Mutations in a nanobody designed against a four helix bundle protein

The target was a four helix bundle protein.

Target sequence: MYQDLKVYQSAMGLCVVVYRITTGFPRIERFGLVSQMRRAAVSVSSNVAEGAERHSLKEQLRFYYIARGSITELKTQLDLSQRLGYICQDSVNVTNETYKLLNGLIRSVNYRIKQQAEPVTSNQ

Starting nanobody, numbered sequentially along the chain: DVQLVESGGGSVQAGGSLRLSCAASGKTSGIVVYGWFRQAPGKEREGVAAGWVGLSTPYYADSVKGRFTVSLDNAENTVYLQMNSLKPEDTALYYCAAKGARFGSRSLSLDGWYWGQGTQVTVSS

This is the structural model for those sequences.
Amino acid sequence: MYQDLKVYQSAMGLCVVVYRITTGFPRIERFGLVSQMRRAAVSVSSNVAEGAERHSLKEQLRFYYIARGSITELKTQLDLSQRLGYICQDSVNVTNETYKLLNGLIRSVNYRIKQQAEPVTSNQ
Amino acid sequence: DVQLVESGGGSVQAGGSLRLSCAASGKTSGIVVYGWFRQAPGKEREGVAAGWVGLSTPYYADSVKGRFTVSLDNAENTVYLQMNSLKPEDTALYYCAAKGARFGSRSLSLDGWYWGQGTQVTVSS
């Protein structure tokens, strides 16, 4: 079940943190950074869940790469938020756990794809 | 503003356990970090643990690592400190602390925290 994945649980926690962080942003950001950052955070957990439910390993990987792109987008938005003075430097790092876990999952799926694709050869 | 009320302090023999609670009220939706600090008689207040709301990996001071566990109930706005294997040097007034988004950091520096009034923990030999 995708709910049992460490990366999914971490991504849901990241959503909570991002919602709380952006609650403190200036009102002028309501339809700017607040909206964009919350969308990026939700996209991480959503694409992890979507990928985990795919039967094909290649389809799983496609969704996991989309999730990783959303983490990178969110990291950029956090960095910008720090440069604008909305958050402190340590807040920029809230994505790190989810990013590490997602990369581990991607590596695992890639390894499984290679195992399926490698031919058996007697001369090698 | 945010109000923090600690409970669960008391006296215990060395090797024992206590569970501290901290209820948060007021403008809690903007709180991104909860932490615990302590102050022993004649010493400066020191950080014990801190964690991001929603994230699973708290930061712990080296002196308590492996013995203390922070947890958070987001629905109840309550943070806990489970203290196991207590030692006489853990005797202190324990403070709950919270930070809003602008100061959000797991750093155990004293700046930027909202503070509770503290709960006494006494560990006898």

All structures and changes in binding described here were computed, and none was tested by experiment.

1. The first design carried W52K in CDR2. Binder Trp52 had rested against target Val17, Asp90, Ser91 and Val94. With lysine in its place, the nanobody was predicted to be a far looser partner, and the starting sequence remained the working design. No reliable model of the complex emerged, but a flexible, charged chain was probably a poor substitute for an aromatic ring over two valines.

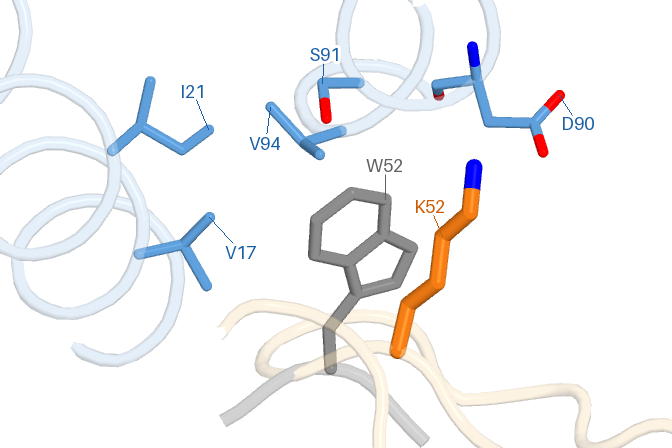
W52K with target Val17, Ile21, Asp90, Ser91 and Val94, showing the old side chain in gray, the new one in orange and target residues in blue. Only one of the repeated predictions is pictured each time, with dashes for its possible hydrogen bonds; the text counts only contacts that most of the models share.

2. G54V replaced a CDR2 glycine that grazed target Gly13, Val16 and Val17. With valine in place, the binder underperformed the working design in predicted binding, and Gly54 was kept. Its placement on the target was uncertain. A side chain may have crowded the helix, or the loop may have needed the backbone freedom of glycine.

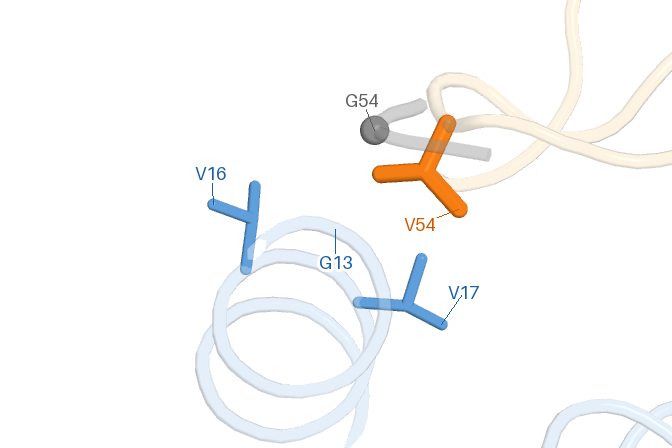
G54V with target Gly13, Val16 and Val17.

3. V53I/R102G changed CDR2 Val53, which lay against target Arg20, and CDR3 Arg102, which skimmed target Gly85 through Cys88. The computed consequence for complex formation was a large loss, and both mutations were dropped. Without a dependable structure, the effect of enlarging the valine could not be distinguished from that of removing the arginine side chain.

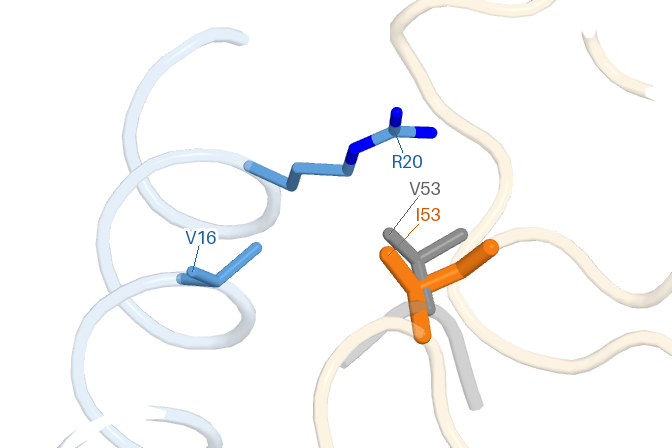
V53I with target Val16 and Arg20.

4. V32M/W52Y altered CDR1 Val32, which contacted target Arg20 and Ile21, and Trp52, which covered target Val17, Asp90, Ser91 and Val94. The pair was predicted to make the nanobody a much weaker partner and was not retained. The new contacts could not be modelled with confidence. Either the longer methionine or the smaller ring might have fitted poorly, and this design did not separate them.

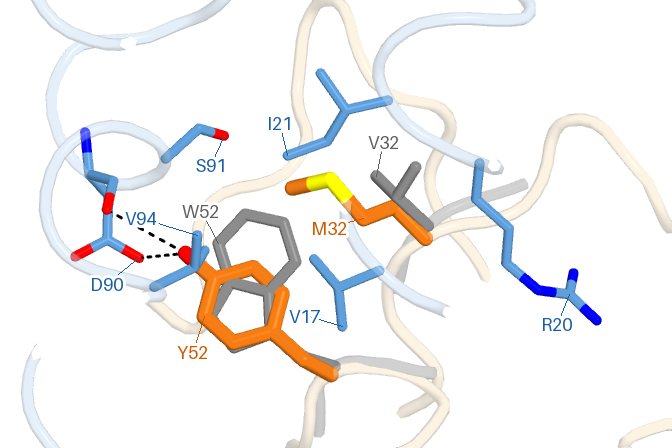
V32M/W52Y with target Val17, Arg20, Ile21, Asp90, Ser91 and Val94.

5. I31V/S105D changed CDR1 Ile31, whose backbone hydrogen-bonded to target Arg20, and CDR3 Ser105, which touched and hydrogen-bonded to target Asp90. This binder fell short of the working design in predicted binding and was set aside. No trustworthy arrangement was obtained. Repulsion between the new aspartate and target Asp90 was plausible, although I31V may also have contributed.

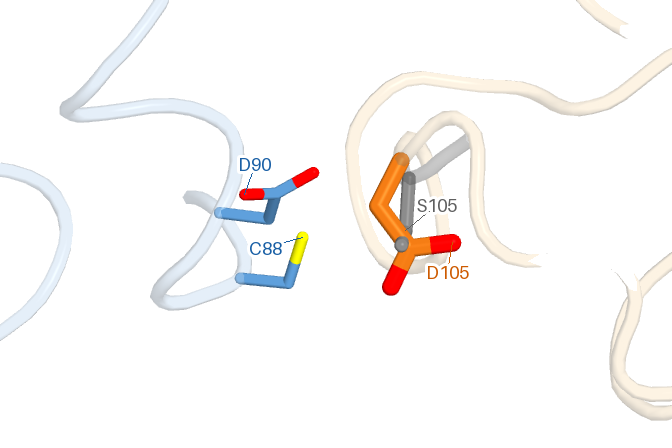
S105D with target Cys88 and Asp90.

6. S29N replaced a CDR1 serine in marginal contact with target Arg20 and Thr23. The predicted effect on complex formation was a gain, and Asn29 entered the working design. The asparagine touched the same residues just as lightly, so the contacts did not explain the improvement.

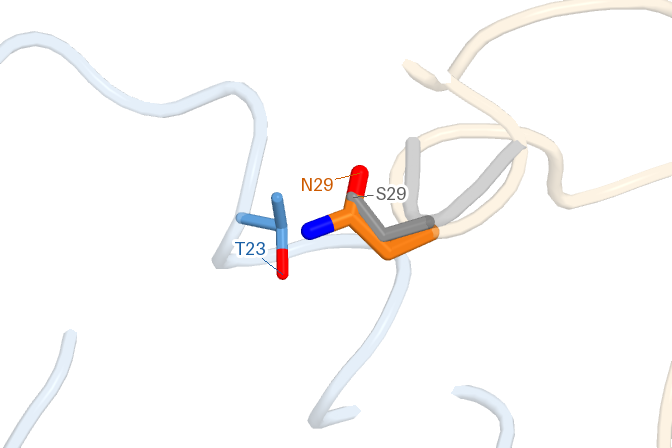
S29N with target Thr23.

7. L55P/S105T changed CDR2 Leu55, seated on target Val17 and Val94, and Ser105, which leaned on target Asp90. The resulting nanobody was expected to bind far more loosely and was discarded. Pro55 lay against target Ser10, Gly13 and Leu14 instead. Backbone hydrogen bonds formed from Thr105 to target Asp90 and from Ala101 to target Cys88, but Ser56 and Gly104 lost their bonds to target Glu97 and Ser91, respectively. Proline may have reshaped CDR2 away from the valines, though its effect was not isolated.

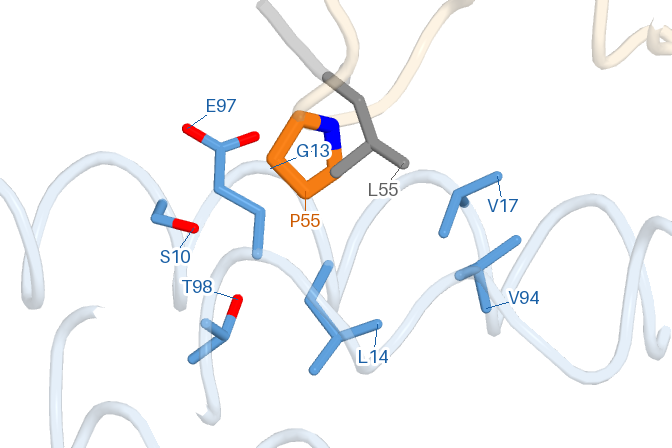
L55P with target Ser10, Gly13, Leu14, Val17 and Val94.

8. N29L/G54D altered two lightly engaged residues, Asn29 near target Arg20 and Thr23, and Gly54 near target Gly13 and Val17. With both in place, the binder trailed the working design in predicted affinity, and neither was kept. Leu29 stayed peripheral, while Asp54 pressed on target Gly13. Binder Arg106 gained a salt bridge to target Asp90, but Val53 shifted from target Arg20 to Val17, and Leu55 left target Val94. Together with G54V, this suggested little room for a side chain at position 54.

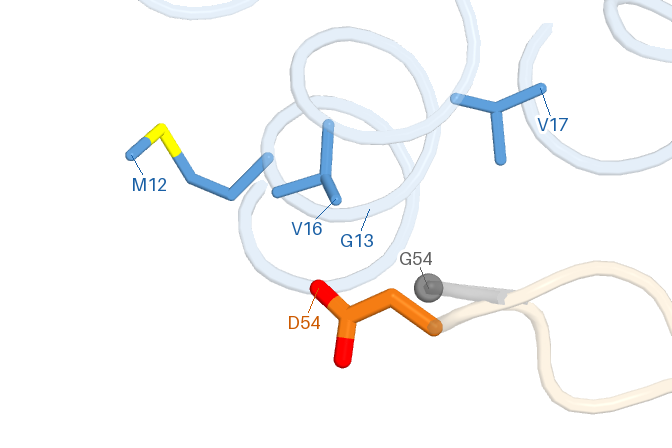
G54D with target Met12, Gly13, Val16 and Val17.

9. N29D/S56G changed Asn29, at the edge of target Arg20 and Thr23, and CDR2 Ser56, which hydrogen-bonded to target Glu97. The modelled result was a loss of binding, and the working design stood. Asp29 formed no salt bridge with target Arg20. Gly56 bonded to target Glu97 through its backbone, and Leu55 added contacts with target Gly13 and Leu14. These contacts did not account for the decline, which might have reflected greater loop flexibility or the removal of Asn29.

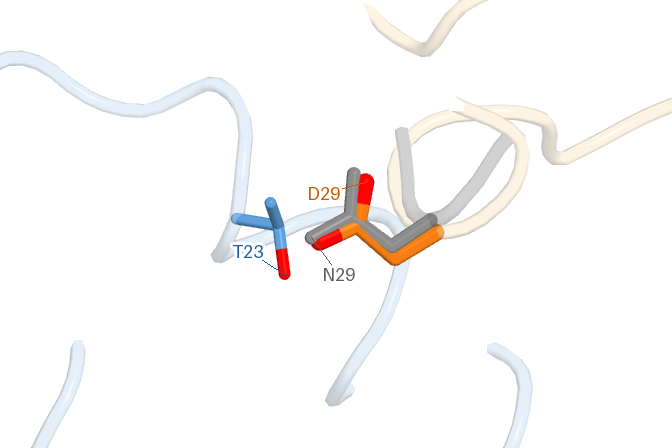
N29D with target Thr23.

10. G30S replaced a CDR1 glycine that brushed target Arg20 and Thr23. The nanobody was predicted to be an essentially unchanged partner, and the mutation was not adopted. Ser30 made the same faint contacts, suggesting that a small side chain was tolerated there.

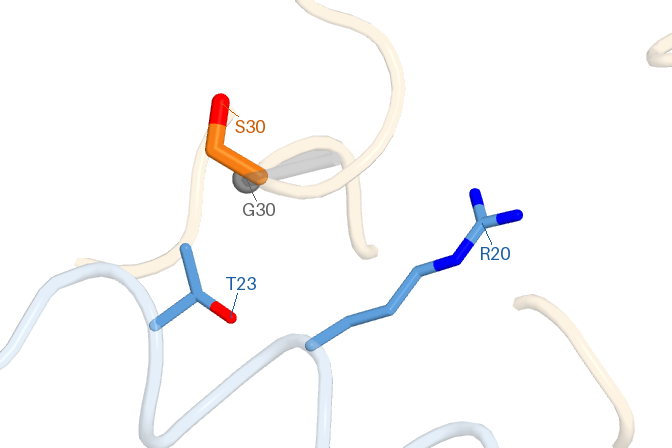
G30S with target Arg20 and Thr23.

11. W52Y/S56N changed Trp52, over target Val17, Asp90, Ser91 and Val94, and Ser56, bonded to target Glu97. With this pair, the binder outperformed the working design in predicted binding and replaced it. Tyr52 preserved the ring's contacts and added hydrogen bonds to target Asp90 and to both the side chain and backbone of Ser91. Asn56 only grazed target Glu97, while Arg106 formed a salt bridge with target Asp90. Tyrosine probably suited this partly hydrophobic, partly polar patch, but it was never tested alone and had fared much worse alongside V32M.

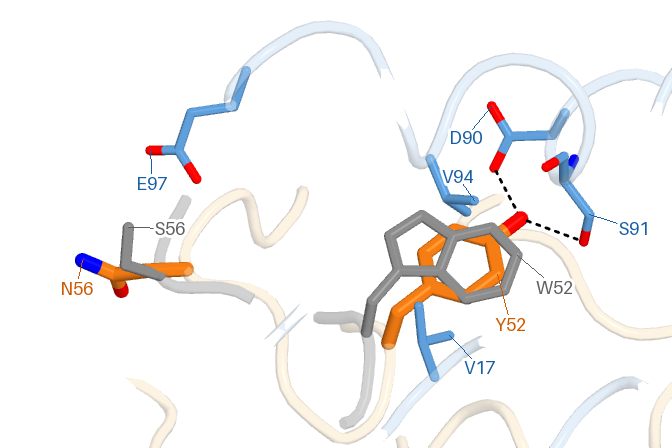
W52Y/S56N with target Val17, Asp90, Ser91, Val94 and Glu97.

12. N29T/L55Y changed Asn29, loosely adjoining target Arg20 and Thr23, and Leu55, on target Val17 and Val94. The computed consequence was a large loss of binding, and the pair was rejected. Thr29 remained marginal. Tyr55 lay on target Gly13 and Leu14 and hydrogen-bonded to the Val94 backbone. Binder Thr57 gained a bond to target Glu97, but Tyr52 lost part of its hold on target Asp90 and Ser91. The bulkier ring may have displaced CDR2, although a cost from N29T was not excluded.

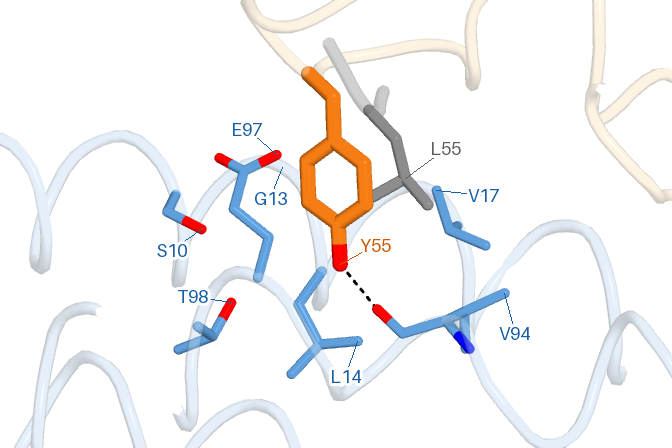
L55Y with target Gly13, Leu14, Val17, Val94 and Glu97.

13. G104A added a methyl group to a CDR3 residue whose backbone hydrogen-bonded to target Ser91. This was predicted to make the nanobody a tighter partner, and Ala104 was carried forward. The backbone bond persisted, no new contact appeared, and Ser105 ceased to rest on target Asp90. The contacts offered no explanation, but alanine may have steadied the loop in its bound shape.

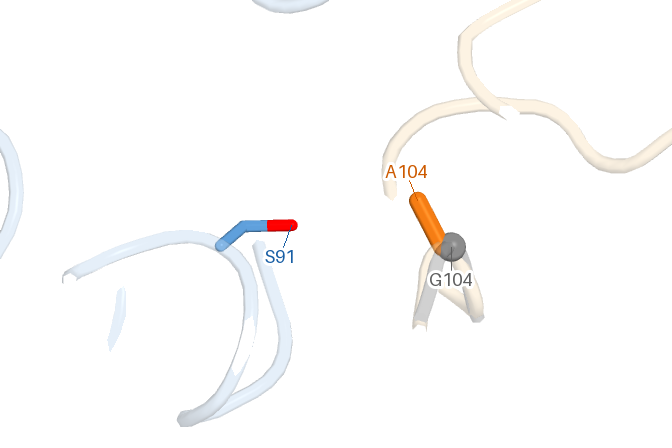
G104A with target Ser91.

14. G30S/V32P changed Gly30, in slight contact with target Arg20 and Thr23, and Val32, against target Arg20 and Ile21. This binder surpassed the working design in predicted affinity, and both mutations were kept. Each new residue retained its predecessor's contacts. Elsewhere, the Asn56 backbone bonded to target Glu97 and Arg106 settled against target Asp90, while Tyr52 lay less closely on target Ser91. Because G30S alone had been neutral in an earlier background, proline was the likelier contributor, perhaps by stiffening CDR1.

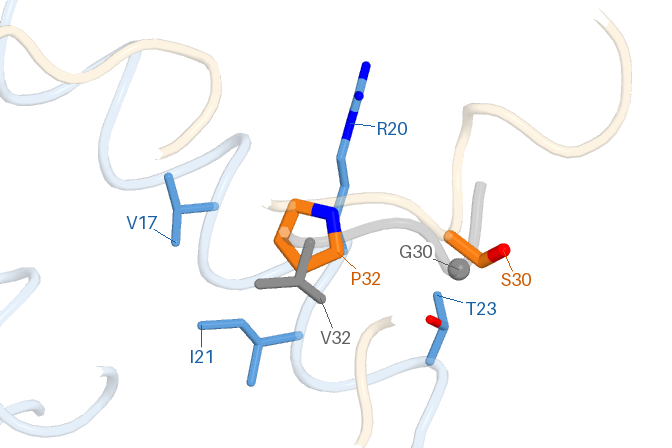
G30S/V32P with target Val17, Arg20, Ile21 and Thr23.

15. P32V/L55N restored valine in place of Pro32, which touched target Arg20 and Ile21, and replaced Leu55, which covered target Leu14, Val17 and Val94. The predicted effect on complex formation was a large loss, and the working design was unchanged. Val32 contacted only target Ile21, and Asn55 traded the hydrophobic contacts for a hydrogen bond to target Glu97. Binder Thr57, Ala101 and Arg102 gained hydrogen bonds, but Thr28 lost its bond to target Arg20, and Tyr52 its bond to the target Ser91 backbone. Polar contacts apparently could not replace the leucine's packing, though losing proline probably also mattered.

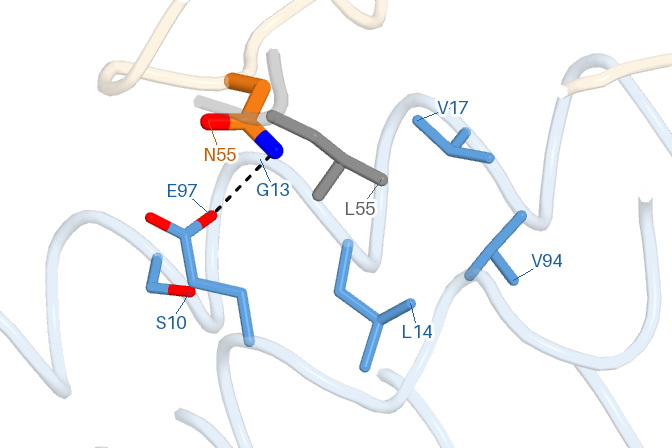
L55N with target Leu14, Val17, Val94 and Glu97.

Design 14 was the best overall. It carried S29N/G30S/V32P/W52Y/S56N/G104A, had a confidently modelled interface and was predicted to bind far better than the starting nanobody.

Final sequence: DVQLVESGGGSVQAGGSLRLSCAASGKTNSIPVYGWFRQAPGKEREGVAAGYVGLNTPYYADSVKGRFTVSLDNAENTVYLQMNSLKPEDTALYYCAAKGARFASRSLSLDGWYWGQGTQVTVSS

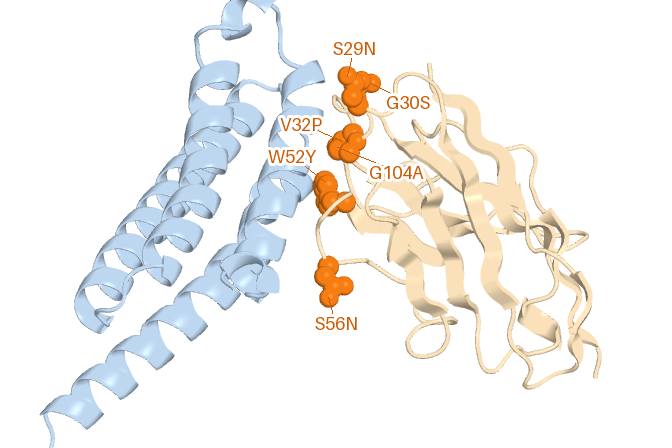
The final complex, with the target in pale blue, the binder in pale orange and side chains differing from the start as orange spheres.

The predictions favored a binder that covered target Val17 and Val94 with CDR2 while hydrogen-bonding to the polar residues around them. At binder position 52 this meant an aromatic ring, with tyrosine also bonding to target Asp90 and Ser91. At position 55 it meant an aliphatic leucine, and at position 54 a glycine. In CDR1, the preferred design placed a compact proline at position 32 against target Arg20 and Ile21, held Arg20 through the backbones of binder Thr28 and Ile31, and kept asparagine at position 29. In CDR3, alanines at positions 101 and 104 met target Ile21 and Ser91, respectively, and the positive charge of Arg106 paired with target Asp90.

The predictions disfavored lysine at binder position 52 and valine at 54. Paired mutations argued less directly against methionine at 32, aspartate at 54 or 105, V53I/R102G, and proline, tyrosine or asparagine at 55. Every design that replaced Leu55 gained new hydrogen bonds yet was predicted to bind far worse, which favored preserving hydrophobic cover of the target's two valines over adding polar contacts at its expense.